# Stepwise mutation of a nanobody against a Corynebacterium DDE-type integrase

The target is a DDE-type integrase/transposase/recombinase from Corynebacterium, or possibly one domain of it.

Target sequence: MPTTHLCGDITYLRTGQGWMYLATVIDLTTRMIVGWQISERMTTNLVEDALVMAHKAGYVAGNAIVHTDRGSQYTSKQFAAATCRMDVRLSLRSH

Starting nanobody, numbered sequentially along the chain: QVQLVESGGGLVQAGGSLRLSCAASRRSLSDYNVAWFRQAPGKEREFVAKISWDGSSTTYGDSVKGRFTISRDKGKNTVYLQMDSLKPEDTAVYYCAAGRGFSPSYRPEAYLYWGQGTQVTVSS

The predicted pose of the binder on its target:
């Protein structure tokens, strides 16, 4: 069932080869992780791809809200445009 | 979001060569592992070749090993599939796909973005 409320987050993992970054998208109703991506590079592409995964899998209702912190990946013009294309509203945590 | 566009397909005689290209719009492919898959009519999609995001790892399907070479350019914005010694059995629609992960996967489910495909036809 698609959700109208999601949360995006990044988990930082230290490994023997440096940092790994896990972007997740969580359905706030079910608490289920509905999208995720991992990379050796922490970029806006990473967080966008996690949301795209959830959207392509059918977990994201039209006009859904994704809540995030104000990390640079989420405040980027690229991410804002991606959310708009997916019919998702971006809600950034207040200052 | 990445839009992938394949090019370089066409009609070629058996024994000939083609070079397929996969390019991304709006983003570089430098973040992504890339794979080629193919699908002939009435058959399931078949893994052809894969290359890691940094170019350090390449792998080929058994039916194409020794004849096909996957590569990516310096800017990592374009991935190529050089196809030599083509056979009629290589006739298919060829798709490029891009995804993340520690290493490229032979499984289609690992790839988030797909091109629309390019037709390769090998006549006998």

All structures and binding outcomes here are computational predictions, not measurements.

1. The first step makes R27I/D31E in the nanobody's CDR1. Arg27 forms salt bridges with target Glu48 and Asp49, Asp31 pairs with target Arg41, and both hydrogen-bond to target Asn45. Predicted affinity is far lower, and the starting sequence remains the working design. The variant has no reliable placement on the target. Isoleucine cannot pair with acids and glutamate may overreach its partner, so either mutation could be responsible.

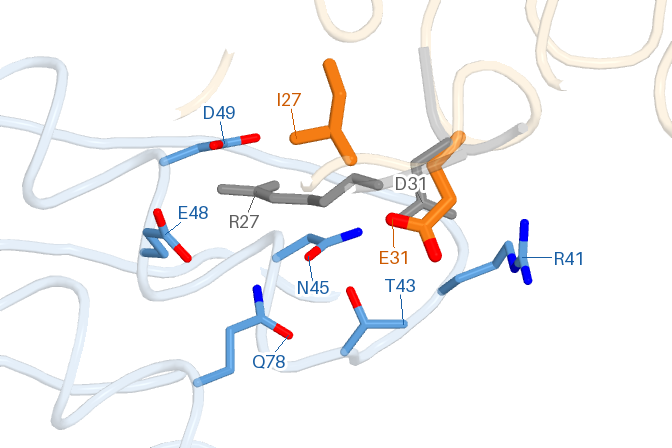
R27I/D31E overlaid on the earlier pose, with old side chains gray, new ones orange, and target residues, including Arg41, Asn45, Glu48 and Asp49, blue. Dashes in these pictures mark polar contacts in a single prediction; the text goes by what most predictions agree on, which may be fewer bonds.

2. F102Y adds a hydroxyl to a CDR3 ring that rests against target Met20 and Ile38. The modelled interaction gets stronger, and the mutation enters the working design. Tyr102 lies against target Trp36 and Ile38, while binder Arg100 loses its packing with target Asn45 and Asp49. No hydrogen bond from the hydroxyl appears, so the benefit may come from how the ring settles on these hydrophobic strand residues.

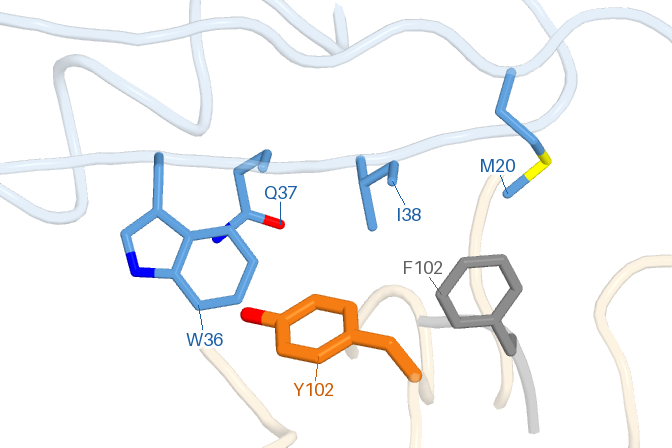
F102Y beside target Met20, Trp36, Gln37 and Ile38.

3. R26V/Y113A removes a CDR1 charge near the similarly charged target Arg85 and truncates a CDR3 tyrosine that hydrogen-bonds to target Asp49 and touches target Val52. The variant is expected to be a much weaker binder and is dropped. Its bound position is uncertain. Losing the tyrosine's ring and hydroxyl plausibly outweighs any relief of repulsion.

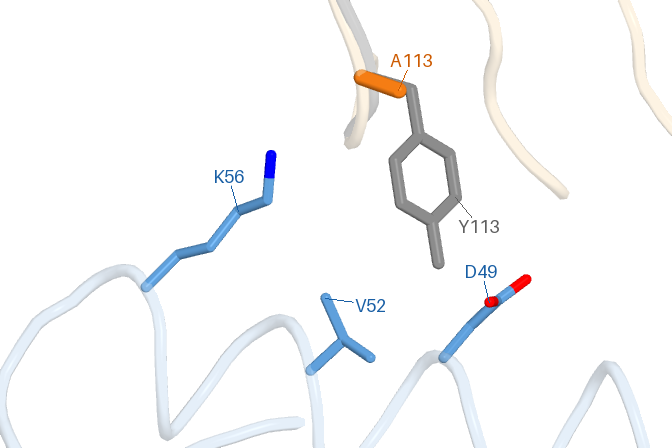
Y113A overlaid on the earlier pose, near target Asp49, Val52 and Lys56.

4. In D31S/Y102W/L112I, Asp31 starts out engaging target Arg41 and Asn45, and Tyr102 target Trp36 and Ile38. Leu112, in CDR3, sits against target helix residues Asp49, Val52 and Met53, with its backbone bonded to target Lys56. By the score, the combination is far inferior to the working design. No dependable complex emerges. A lost salt bridge, a bulkier ring and altered branching against the helix are all possible causes.

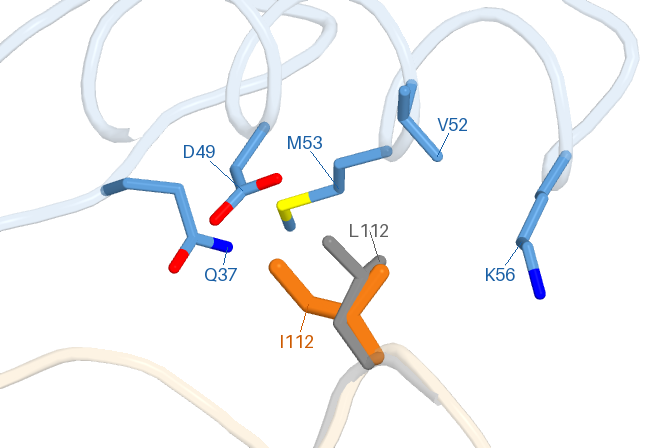
L112I overlaid on the earlier pose, near target Asp49, Val52, Met53 and Lys56.

5. D31Y/W53K alters the surroundings of target Arg41, which pairs with binder Asp31 and leans on Trp53 of CDR2. These mutations are expected to reduce affinity sharply and are not kept. The model cannot settle on a binding mode, perhaps because the arginine would lose its acidic partner and face a positive lysine in place of an aromatic ring.

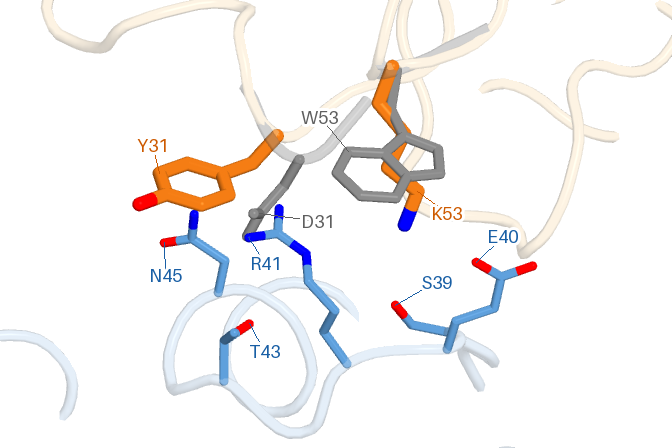
D31Y/W53K overlaid on the earlier pose, near target Glu40, Arg41 and Asn45.

6. R26Y/Y102F replaces the arginine near target Arg85 and returns the tyrosine on target Trp36 and Ile38 to phenylalanine. Predicted affinity is lower, so the working design stands. Tyr26 finds no lasting contact and Phe102 only grazes target Met20, although binder Arg100 regains packing with target Asn45. Together with step 2, this suggests that the reversion accounts for at least part of the loss.

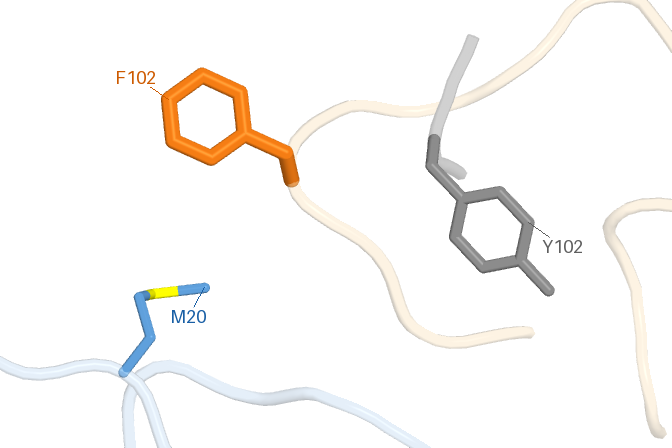
Y102F near target Met20, with the old binder overlaid on the new pose.

7. D31Y/R100Y/Y113Q spans CDR1 and CDR3. Asp31 pairs with target Arg41, and Tyr113 hydrogen-bonds to target Asp49. Arg100 forms a salt bridge with that same aspartate, touches target Gln37 and Leu46, and bonds to the backbone of target Asn45. The modelled interaction gets much weaker, and the set is discarded. New contacts cannot be assigned, but removing so much charge pairing at once is a likely cause.

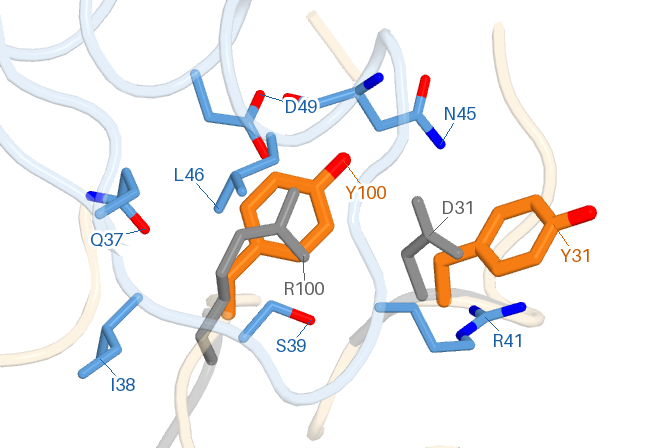
D31Y/R100Y overlaid on the earlier pose, near target Gln37, Arg41, Leu46 and Asp49.

8. R27H/S30W/Y102M comes next. Arg27 engages target Asn45, Glu48 and Asp49, the Ser30 backbone bonds to target Arg41, and Tyr102 covers target Trp36 and Ile38. This variant is inferior by the score and is set aside. His27 hydrogen-bonds to target Glu48 and Gln78, and Trp30 lies against target Arg41 and Thr43, but Met102 has no persistent partner. The new CDR1 contacts apparently do not make up for the lost salt bridges and aromatic packing.

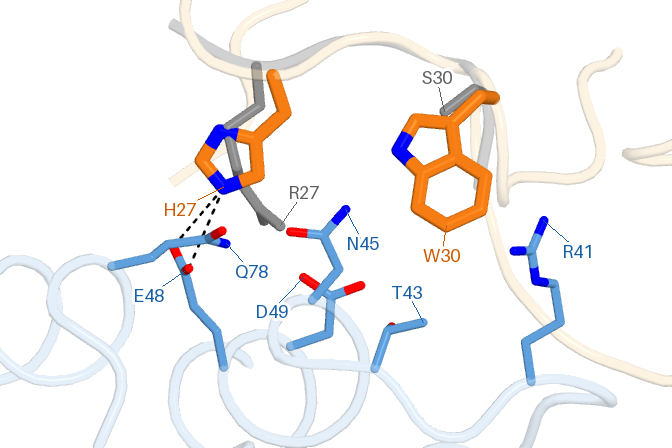
R27H/S30W beside target Arg41, Thr43, Glu48 and Gln78.

9. D31R/R100I reverses the charge facing target Arg41 and puts a hydrophobic residue where arginine reaches target Gln37, Asn45, Leu46 and Asp49. A much weaker binder is expected, and neither mutation is retained. There is no trustworthy structure to inspect. Repulsion between binder Arg31 and target Arg41 is a reasonable explanation, though the isoleucine may contribute.

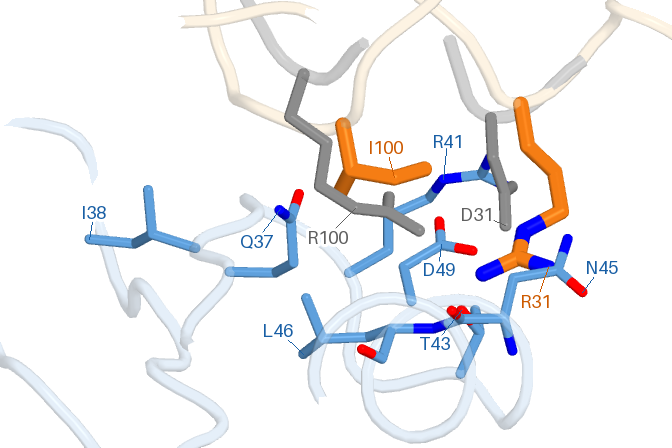
D31R/R100I overlaid on the earlier pose, near target Gln37, Arg41, Leu46 and Asp49.

10. R100V/G101S replaces the arginine paired with target Asp49 and the neighbouring glycine, which has no regular target contact. Predicted affinity is higher, and both mutations join the working design. Val100 nestles against target Gln37, Leu46 and Asp49. Ser101 hydrogen-bonds through its backbone to target Gln37 and also bonds to the backbone of target Ile38. Binder Tyr102 gains a backbone-to-backbone bond with that isoleucine and now rests on target Met20. In CDR1, Asp31 gains packing with target Thr43 and Tyr32 with target Asn45, while Arg26 is no longer close to target Arg85. A closer fit along the target strand may more than repay the lost salt bridge, but neither mutation can be credited alone.

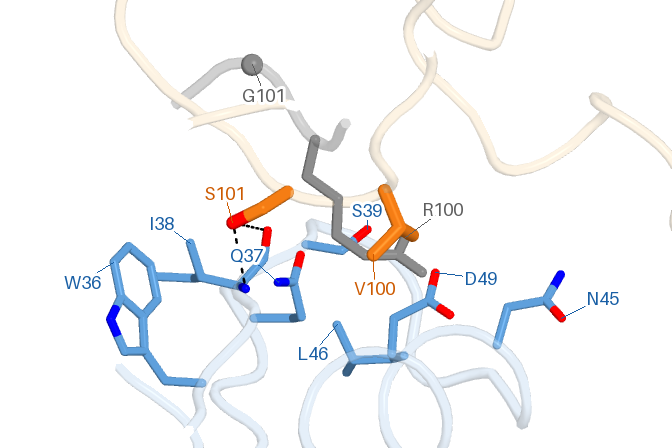
R100V/G101S beside target Gln37, Ile38, Leu46 and Asp49.

11. S30D/D31K/Y113W changes Ser30 and Asp31, both bonded to target Arg41, with Asp31 also reaching target Thr43 and Asn45. It also enlarges the tyrosine bonded to target Asp49. The result is far inferior by the score, leaving the working design unchanged. Its docking is unresolved. Lys31 would probably repel the target arginine, and an acid at binder position 30 does not rescue this combination.

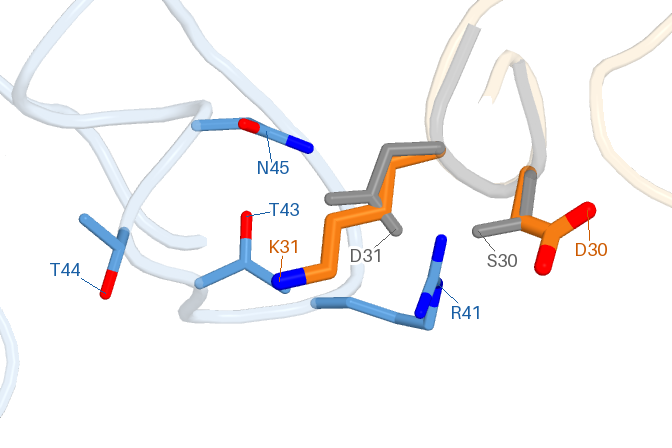
S30D/D31K overlaid on the earlier pose, near target Arg41, Thr43 and Asn45.

12. Y102V/L112Y removes the ring on target Met20 and introduces one where leucine meets target Asp49, Val52 and Met53. The pair is expected to reduce affinity greatly and is not adopted. The predicted arrangement is unreliable, but valine may be too short to reach the strand surface, or tyrosine too large to fit against the helix.

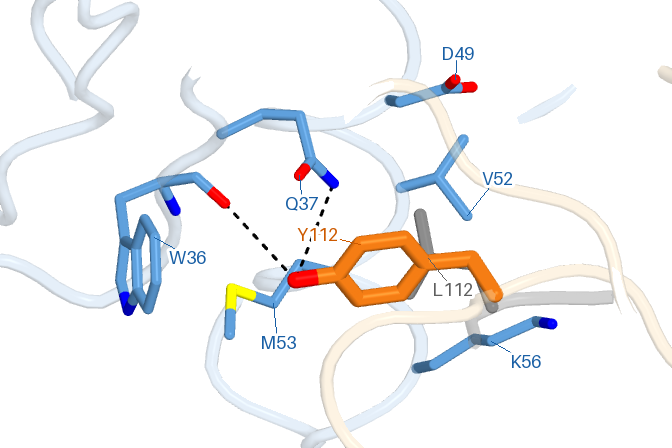
L112Y beside target Asp49, Val52, Met53 and Lys56.

13. Before Y32L/V100L/Y102M, Tyr32 touches target Asn45 and hydrogen-bonds to target Asp49, Val100 meets target Gln37, Leu46 and Asp49, and Tyr102 contacts target Met20. With these mutations the modelled interaction gets far weaker, so they are dropped. No well-defined complex results. Both tyrosine rings are lost, and the larger Leu100 might also push CDR3 off the strand.

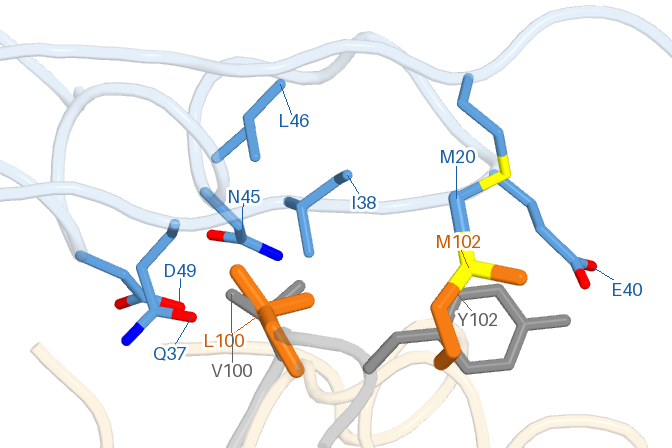
V100L/Y102M beside target Met20, Gln37, Ile38 and Leu46.

14. Y32L/V100I/S101L again changes the tyrosine and valine beside target Asp49, now along with the serine bonded to target Gln37 and Ile38. Predicted affinity is much lower, and the working design is retained. The binding geometry is undetermined. Y32L, shared with step 13, removes a hydrogen-bonding hydroxyl and could explain both results, but crowding at binder positions 100 and 101 is also plausible.

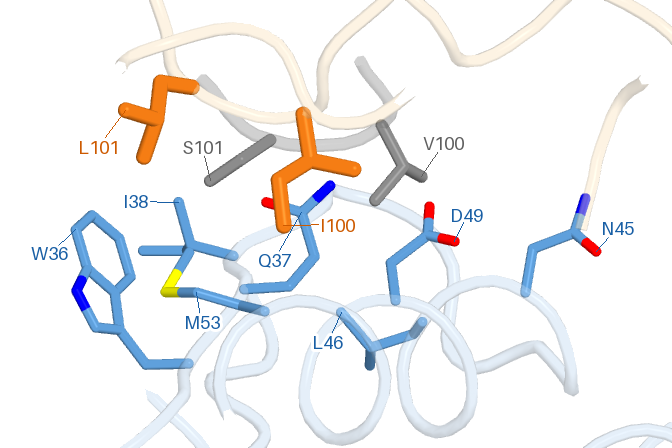
V100I/S101L beside target Gln37, Ile38, Leu46 and Asp49.

15. P104G replaces a CDR3 proline that has no sustained contact with the target. This mutation alone is expected to give a far weaker binder and is rejected. The nanobody can no longer be placed with confidence. Direct contacts do not explain the loss. Proline may hold the loop in a shape that flexible glycine cannot maintain.

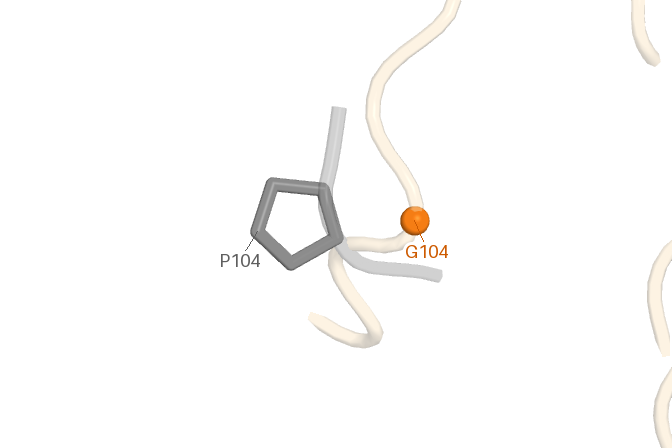
P104G overlaid on the earlier pose, with no target residue near enough to draw.

16. S103M/S105N/Y106L changes the CDR3 residues around that proline, none of which consistently touches the target. The set is expected to enhance affinity and is carried into the working design. Met103 just brushes target Trp36, while Asn105 and Leu106 have no stable partners. So little contact hardly explains the gain, which may reflect loop shape and cannot be assigned to any one mutation.

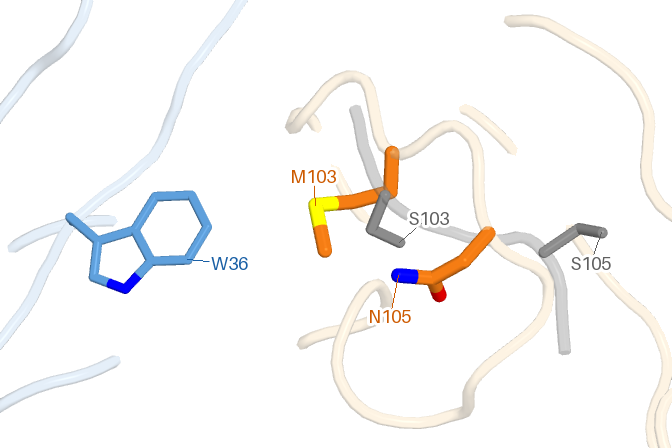
S103M/S105N near target Trp36.

The best design overall carries R100V/G101S/F102Y/S103M/S105N/Y106L, all in CDR3. Its predicted affinity is far higher than that of the starting nanobody, and its interface is modelled with confidence.

Final sequence: QVQLVESGGGLVQAGGSLRLSCAASRRSLSDYNVAWFRQAPGKEREFVAKISWDGSSTTYGDSVKGRFTISRDKGKNTVYLQMDSLKPEDTAVYYCAAGVSYMPNLRPEAYLYWGQGTQVTVSS

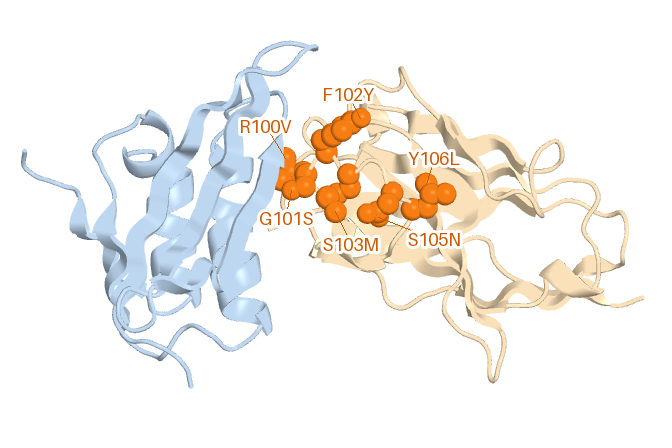
The whole final complex, with the target pale blue, the binder pale orange and side chains that differ from the start as orange spheres.

On this target, the predictions favor a CDR3 that lies along the strand containing target Gln37 and Ile38. Compact Val100 and small, polar Ser101 suit it as a pair, and tyrosine is preferred to phenylalanine at binder position 102. Binder Pro104 appears to support the loop, whereas its neighbours leave room for change.

Against the target helix, the favored binder keeps Leu112 on target Val52 and Met53, the hydrogen-bonding aromatics Tyr32 and Tyr113 on target Asp49, and positive Arg27 opposite target Glu48. At the target loop, it meets Arg41 with the short acid Asp31 and the aromatic Trp53. Every variant that alters these binder residues fares worse, although always with accompanying mutations, so their individual importance is inferred. The predictions argue against placing positive charge near target Arg41, removing the interface tyrosines, enlarging the Val100–Ser101 pair, and exchanging the loop's proline for glycine.